User: How does a small protein grip a surface where greasy side chains lie among charged ones? The target is VapC, a bacterial ribonuclease, and the binder is a 93-residue minibinder.

Target sequence: MAARYLLDTNILSHLVREPQGVVARRIAKLGEEKVCTSIVVACELRYGAAKRGSAKLTKQVEAILGAIEILPFEADADRHYAAIRSALERKGTSIGANDMLIAAHARAVDAVCVTDNQAEFKRVPSLKTENWLA

Starting binder: DDDVEIVVIRLGDDTIIIIIYGDRTYIVTITFENGDVTVEIEADSLDEDEVFIVEFDGPDGQLWRLIVFVFPDDDDDDDDDDVDTSAFLMPLR

Co-folded model of the target and the binder:
Amino acid sequence: MAARYLLDTNILSHLVREPQGVVARRIAKLGEEKVCTSIVVACELRYGAAKRGSAKLTKQVEAILGAIEILPFEADADRHYAAIRSALERKGTSIGANDMLIAAHARAVDAVCVTDNQAEFKRVPSLKTENWLA
Amino acid sequence: DDDVEIVVIRLGDDTIIIIIYGDRTYIVTITFENGDVTVEIEADSLDEDEVFIVEFDGPDGQLWRLIVFVFPDDDDDDDDDDVDTSAFLMPLR
Repeated sequence: MAARYLLDTNILSHLVREPQGVVARRIAKLGEEKVCTSIVVACELRYGAAKRGSAKLTKQVEAILGAIEILPFEADADRHYAAIRSALERKGTSIGANDMLIAAHARAVDAVCVTDNQAEFKRVPSLKTENWLA
Repeated sequence: DDDVEIVVIRLGDDTIIIIIYGDRTYIVTITFENGDVTVEIEADSLDEDEVFIVEFDGPDGQLWRLIVFVFPDDDDDDDDDDVDTSAFLMPLR
């Protein structure tokens, strides 16, 4: 299978704000089958819309999430999570709790984690990353 | 939504026009040039947010999904018939 790209929360937030921006243009070249996101990212986007209380933002978020494959967090991602958390604790480093779940998910499905925060995600062993906002 | 009619018009080998007939008429022009895709939207003013999702066959039989966002534009309050439009276009295969 050709490489798949798992989009993190910041990348999808940019797509919501700029539906014809750089993220959208990358998706247009790659196609639907090569792009996905995590259920954890969907949680974060939906929470952001609910917290804002904006009907406009809610419609935008739901339309974008409906167009992007949302992967369930299930078996193998739990093993990757345990390994990542243990490795980070041994090094005395940390990343955000939800970012750790997203990283585990991307690694479990062998996807490139697309993020604008490579400094944090590069702390995760054996995780491929790209920054589409660079 | 149940009163919405969508017409897809192909102009030559690089342009698709999508006309969305609802309470208002929206005309979306999609141009495929040298690997780039350009979307232009003509929309009337409206009182509430609209989101339209259209799937259509583009060049070479590629299936595309278009999401059209039409919102009232009130960011500078100088003209009540302004609309804020945008689109997200994604190949499906």

Expert: It has to cover the nonpolar groups without stranding charges away from water. The target's helices present L15, A24, I27, A63, I64 and A67, along with charged E32, K56 and K59. The starting binder meets them mainly with its sixth and seventh strands. All structures and binding effects here are computed, not measured in a laboratory.

User: Taking the best design so far as the parent each time, what does V4T/L46I do to the binder?

Expert: The mutant ranks about level with the parent, which stays. Position 4, in the first strand, and position 46, in a loop, make no lasting contact with the target before or after.

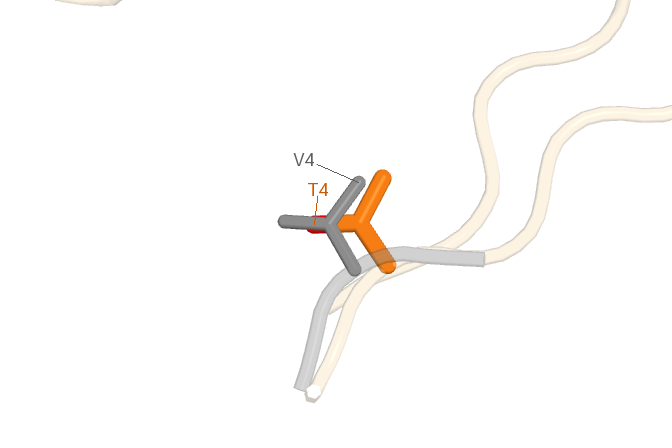
V4T, with no target residue near enough to draw; close-ups show old side chains in gray, new ones in orange and target residues in blue. Each close-up shows one of several predicted models, with close polar atoms joined by dashes; the text counts only contacts that most of the models share.

User: What about V39Y/F71S?

Expert: It ranks far lower, and the model cannot place it reliably. In the parent, V39 on the fourth strand only grazes target Q20, while F71 on the sixth lies against target K56 and Q60. Serine probably cannot replace a ring covering those long side chains, though the bulky tyrosine may also interfere.

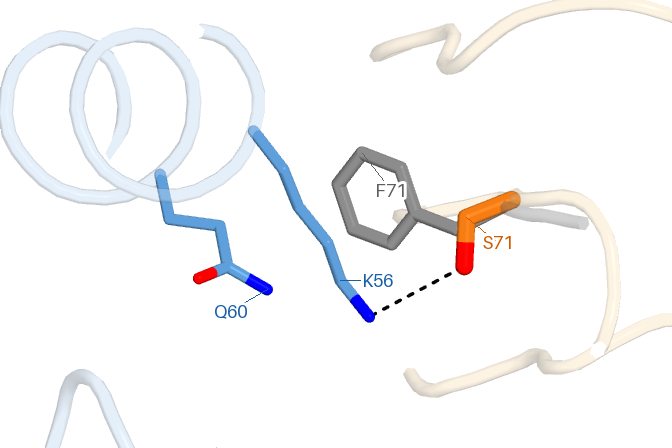
F71S beside target K56 and Q60.

User: And F71Q/L89D?

Expert: This is a much poorer predicted binder, with no dependable binding geometry. Glutamine removes the ring from target K56 and Q60, and aspartate puts a charge in the seventh strand, where L89 brushes target A28. Either could be responsible.

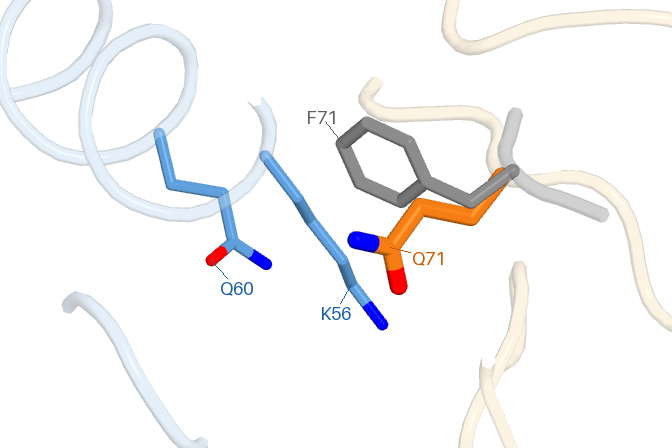
F71Q laid onto the parent's pose, with target K56 and Q60.

User: How does F69M/F71I fare?

Expert: It is predicted to destabilize the complex severely, leaving its placement uncertain. The parent's neighboring rings on the sixth strand together cover target K56, Q60 and A63. Both replacements are hydrophobic, so flat aromatic shape may matter as well as greasiness.

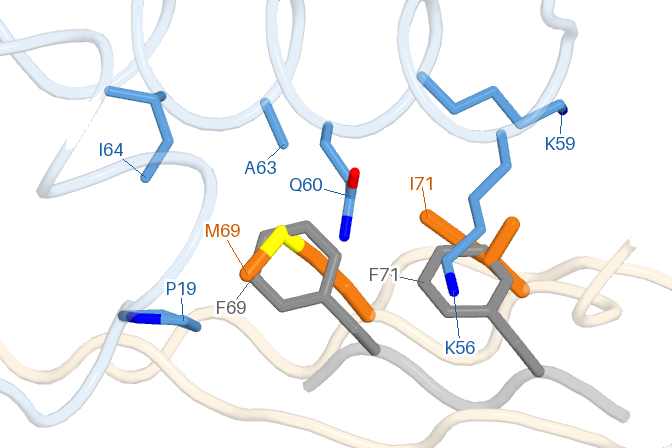
F69M/F71I near target K56, Q60, A63 and I64.

User: What happens with M90G/L92E?

Expert: Binding is predicted to weaken sharply, and no reliable arrangement emerges. M90, on the seventh strand, normally reaches target I27, E32 and A67, and loop residue L92 rests against target E32. Glycine removes a side chain, while glutamate would bring like charges together, so both are plausible liabilities.

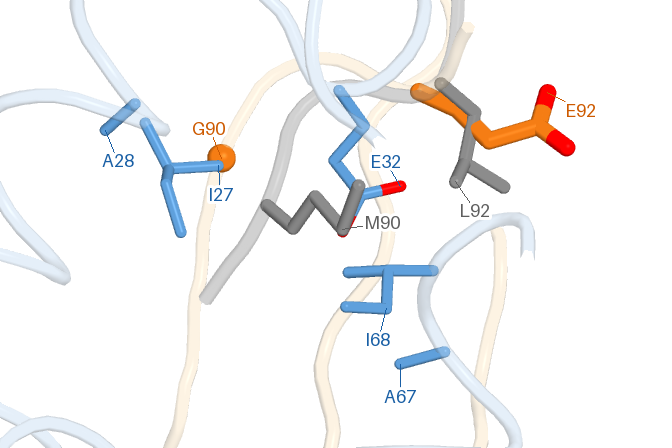
M90G/L92E near target I27, E32 and A67.

User: And W64V/M90R?

Expert: The mutant ranks far lower and cannot be positioned with confidence. Arginine might pair with target E32, but it also brings charge to where methionine meets nonpolar I27 and A67. W64, on the sixth strand, only skims target A28, although shrinking it could disturb the binder's fold.

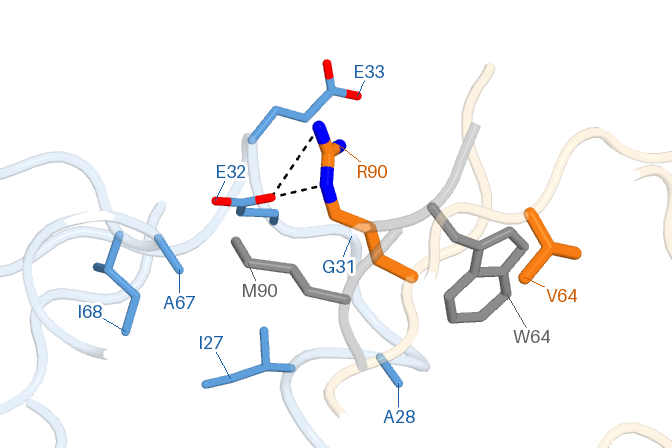
W64V/M90R near target I27, A28, E32 and A67.

User: What does I30V/L89V do?

Expert: It ranks higher and becomes the parent. Position 30, in the third strand, stays off the target, and position 89 still just brushes target A28. Elsewhere, binder F69 gains contact with target I64, and R93 gains a backbone hydrogen bond to target E32. The smaller side chains may let the sheet settle differently.

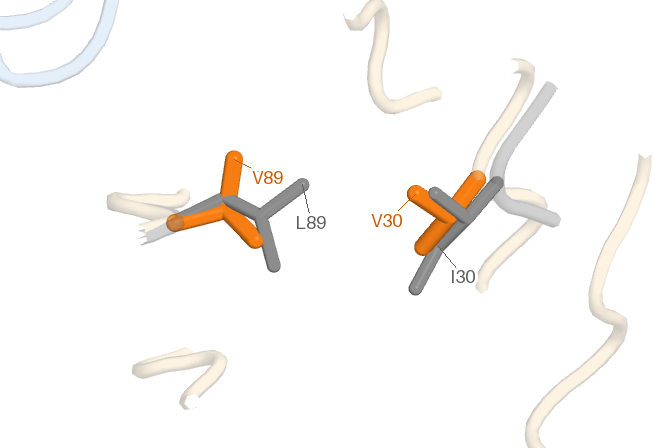
I30V/L89V, with no target residue near enough to draw.

User: How about F69M/P91G/R93K?

Expert: Expect a much weaker binder, with no trustworthy pose. The parent's F69 touches target P19, Q60, A63 and I64. Its P91, on the seventh strand, meets target A28 and G31 and makes a backbone hydrogen bond with E32, as does loop residue R93. Losing the ring or proline's rigidity could each be costly, but the substitutions cannot be separated.

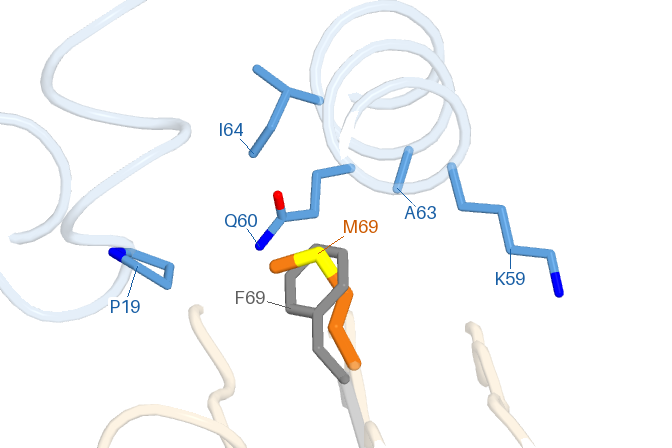
F69M near target P19, Q60, A63 and I64.

User: What about F71Q/A87Y?

Expert: It ranks lower. Q71 touches and hydrogen-bonds to target K56 but gives up Q60. On the seventh strand, Y87 turns a glancing approach into packing and a backbone hydrogen bond with target Q20. Meanwhile, binder D49 loses target K59, and F69 loses target I64. The new hydrogen bonds apparently do not repay the lost packing.

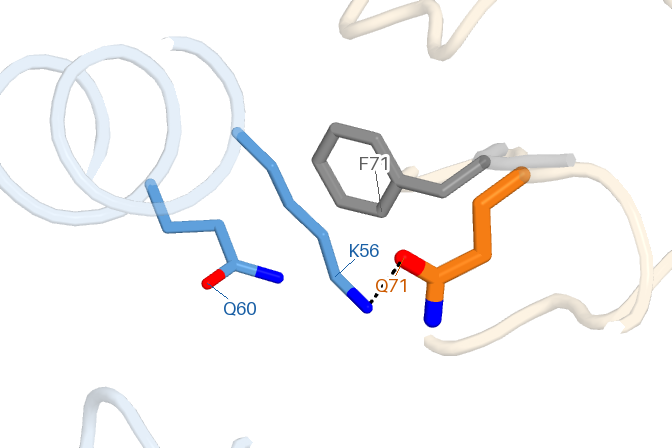
F71Q beside target K56 and Q60.

User: And L92F/R93Y?

Expert: This pair is predicted to weaken binding. F92 keeps leucine's contact with target E32, but Y93 trades the backbone hydrogen bond to E32 for contact with target E33. Removing a positive charge near these glutamates may contribute.

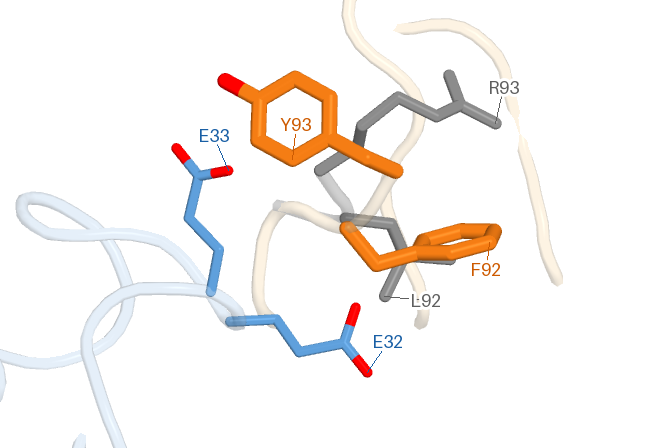
L92F/R93Y beside target E32 and E33.

User: How does F88R/M90I do?

Expert: It ranks far lower, and its docking is unresolved. F88, on the seventh strand, fills a hydrophobic patch of target L15, A24, I27 and I64, where arginine's charge would be expensive to bury. Branched isoleucine may also lack methionine's reach toward target I27 and A67.

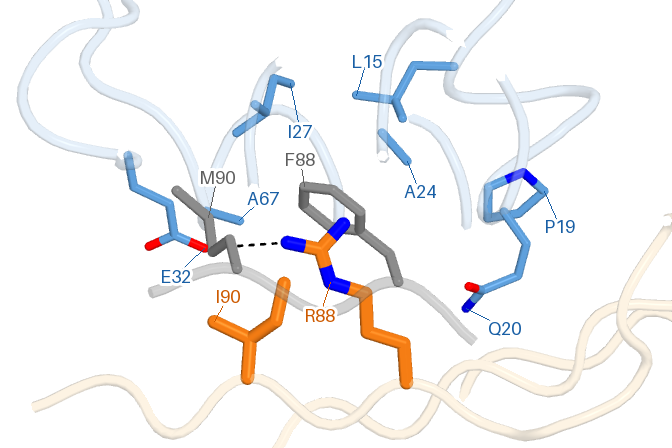
F88R/M90I near target L15, A24, I27 and A67.

User: What comes of F69L/P91R?

Expert: The complex is predicted to be greatly destabilized. R91 keeps target G31 and the backbone bond with E32, adds a salt bridge to E33 and a hydrogen bond to L30's backbone, but loses A28. L69 retains only target Q60. Binder I67 loses target A63 and R93 loses its bond to E32, while F71 picks up target K59 and F88 picks up A67. The interface seems to shift, with added polar bonds failing to offset the thinner packing around A63.

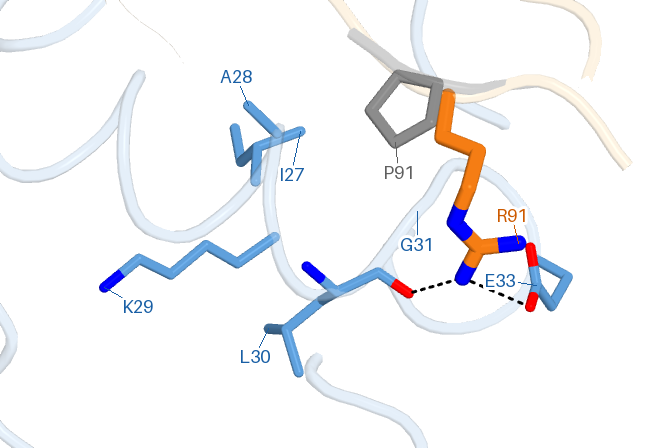
P91R near target A28, L30, G31 and E33.

User: What does S86N do?

Expert: It is predicted to strengthen binding and is carried forward. Serine, on the seventh strand, hardly reaches target P19, whereas asparagine rests against it and hydrogen-bonds to Q20. Binder V39 also gains contact with target Q20, though R93 loses its bond to E32. The longer amide appears to suit this target loop, and here the effect belongs to a single substitution.

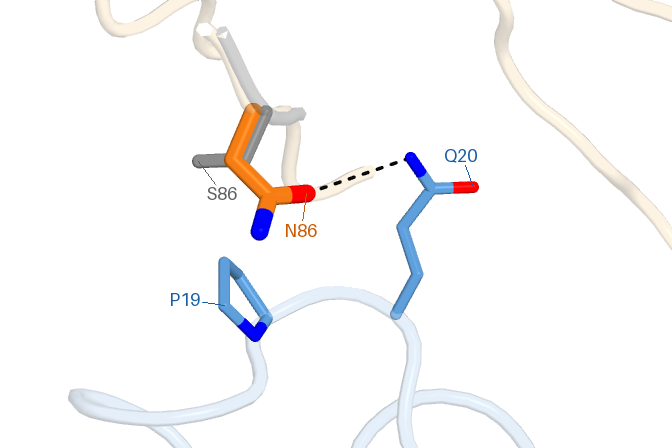
S86N beside target P19 and Q20.

User: And L11D/L46I?

Expert: This better predicted binder becomes the parent. Neither position 11, in the first strand, nor position 46 holds a contact with the target before or after, so contacts do not explain the gain. The earlier neutral mutant containing L46I hints at L11D, without isolating it.

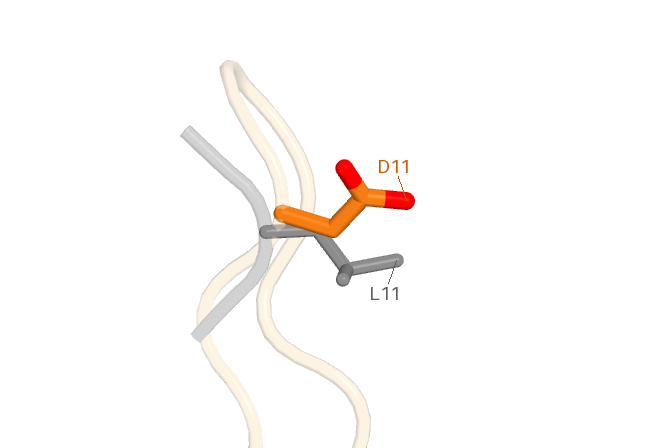
L11D, with no target residue near enough to draw.

User: What about D77P/D79G?

Expert: The ranking is essentially unchanged, so the parent stays. Both positions lie in an acidic binder loop that does not engage the target in either design.

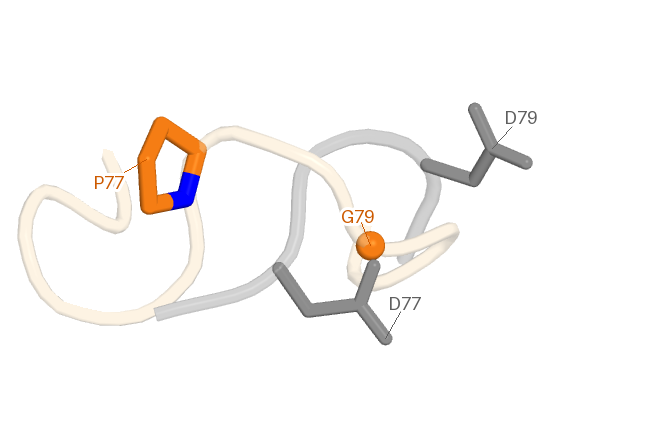
D77P/D79G, with the parent laid onto the new pose and no target residue near enough to draw.

User: How does V39P/D84E/A87Q fare?

Expert: It is expected to be a far weaker binder. E84, on the seventh strand, preserves aspartate's salt bridge with target K56, and Q87 adds a hydrogen bond to target Q20. P39 still touches Q20 but loses the backbone hydrogen bond that V39 makes to it in this parent. Proline has no backbone NH and fits strands poorly, making it a suspect, though not a proven cause.

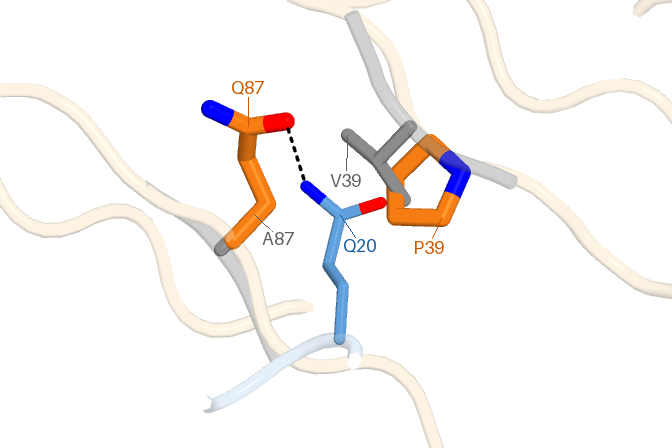
V39P/A87Q beside target Q20.

User: And R10I/D57Y?

Expert: Predicted binding stays about the same, and the parent is kept. These positions, in the first and fifth strands, form no persistent target contacts, whether charged or not.

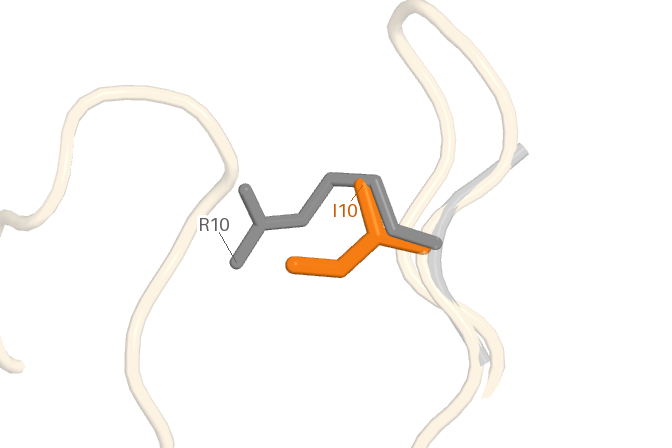
R10I, with no target residue near enough to draw.

User: What does I9Y/Y26T/D60S do?

Expert: It ranks higher and replaces the parent. The positions lie in the first strand, the third strand and a loop, all without stable target contacts before or after. Binder V39 even loses its packing against target Q20, so any benefit is presumably indirect, perhaps through the fold.

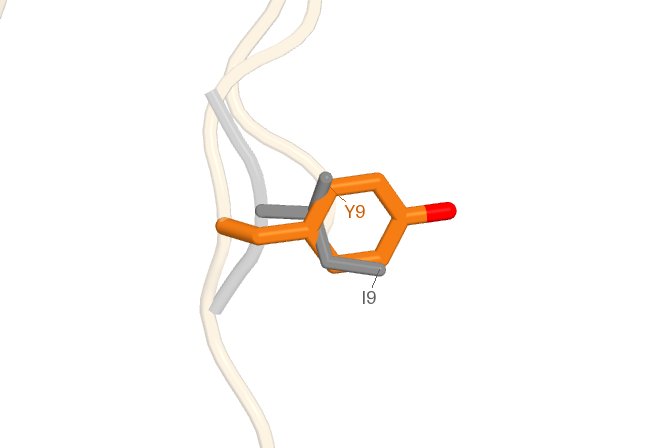
I9Y, with no target residue near enough to draw.

User: How about D84N/A87R?

Expert: A large loss of binding is predicted. Neutral N84 forfeits the salt bridge with target K56. R87 lies against target Q20 and hydrogen-bonds to it, but binder V39 loses its own backbone bond there. Both the missing charge and competition for Q20 could contribute.

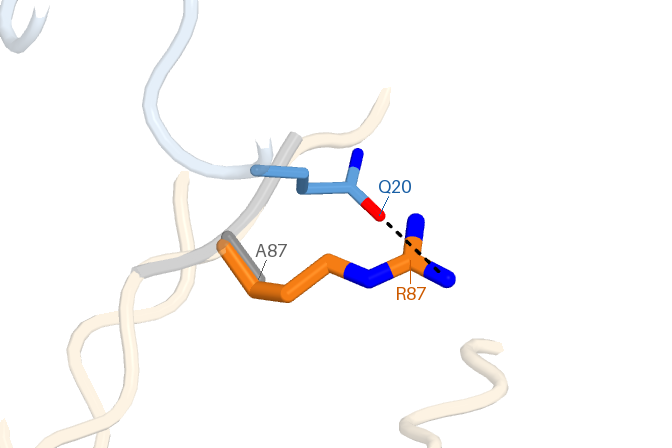
A87R beside target Q20.

User: Which design comes out best overall?

Expert: The one carrying I9Y/L11D/Y26T/I30V/L46I/D60S/S86N/L89V. It ranks far higher than the start, and its interface is confidently predicted.

Final binder: DDDVEIVVYRDGDDTIIIIIYGDRTTIVTVTFENGDVTVEIEADSIDEDEVFIVEFDGPSGQLWRLIVFVFPDDDDDDDDDDVDTNAFVMPLR

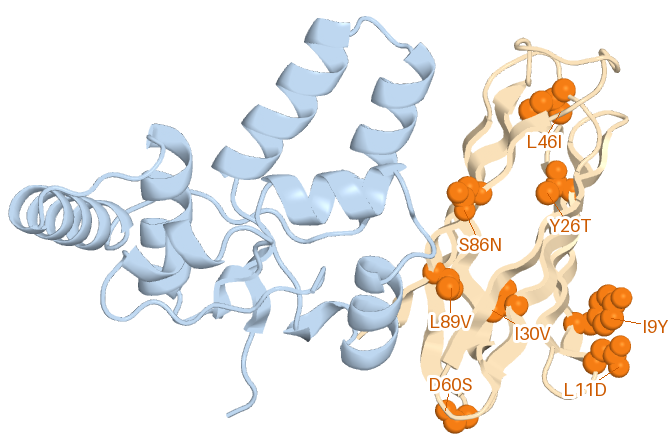
The final complex, with the target in pale blue, the binder in pale orange and side chains that differ from the start as orange spheres.

User: So what does this target want from a binder?

Expert: The predictions favor a nonpolar center on the binder's sheet. Aromatic F88 covers target L15, P19, A24, I27 and I64, and flexible M90 reaches I27 and A67. The rings of F69 and F71, together with I67, follow the target helix from K56 to A63. P91 meets target A28 and G31 and bonds to E32's backbone, with W64 and L92 alongside.

Around that center they favor matched polar groups: acidic D36 and D84 opposite target K29 and K56, basic R65 opposite E32, and D49 against K59. Target Q20 is served by the amide of N86 and the backbone of V39.

They disfavor replacing the central rings or methionine, putting proline at 39, neutralizing 84 and enlarging A87, since every mutant with such a change ranks lower, even when it adds hydrogen bonds. Those changes all come in combinations, so individual blame is uncertain. The predicted gains come from leaving the center intact, adding an amide at its edge and changing positions with little or no target contact.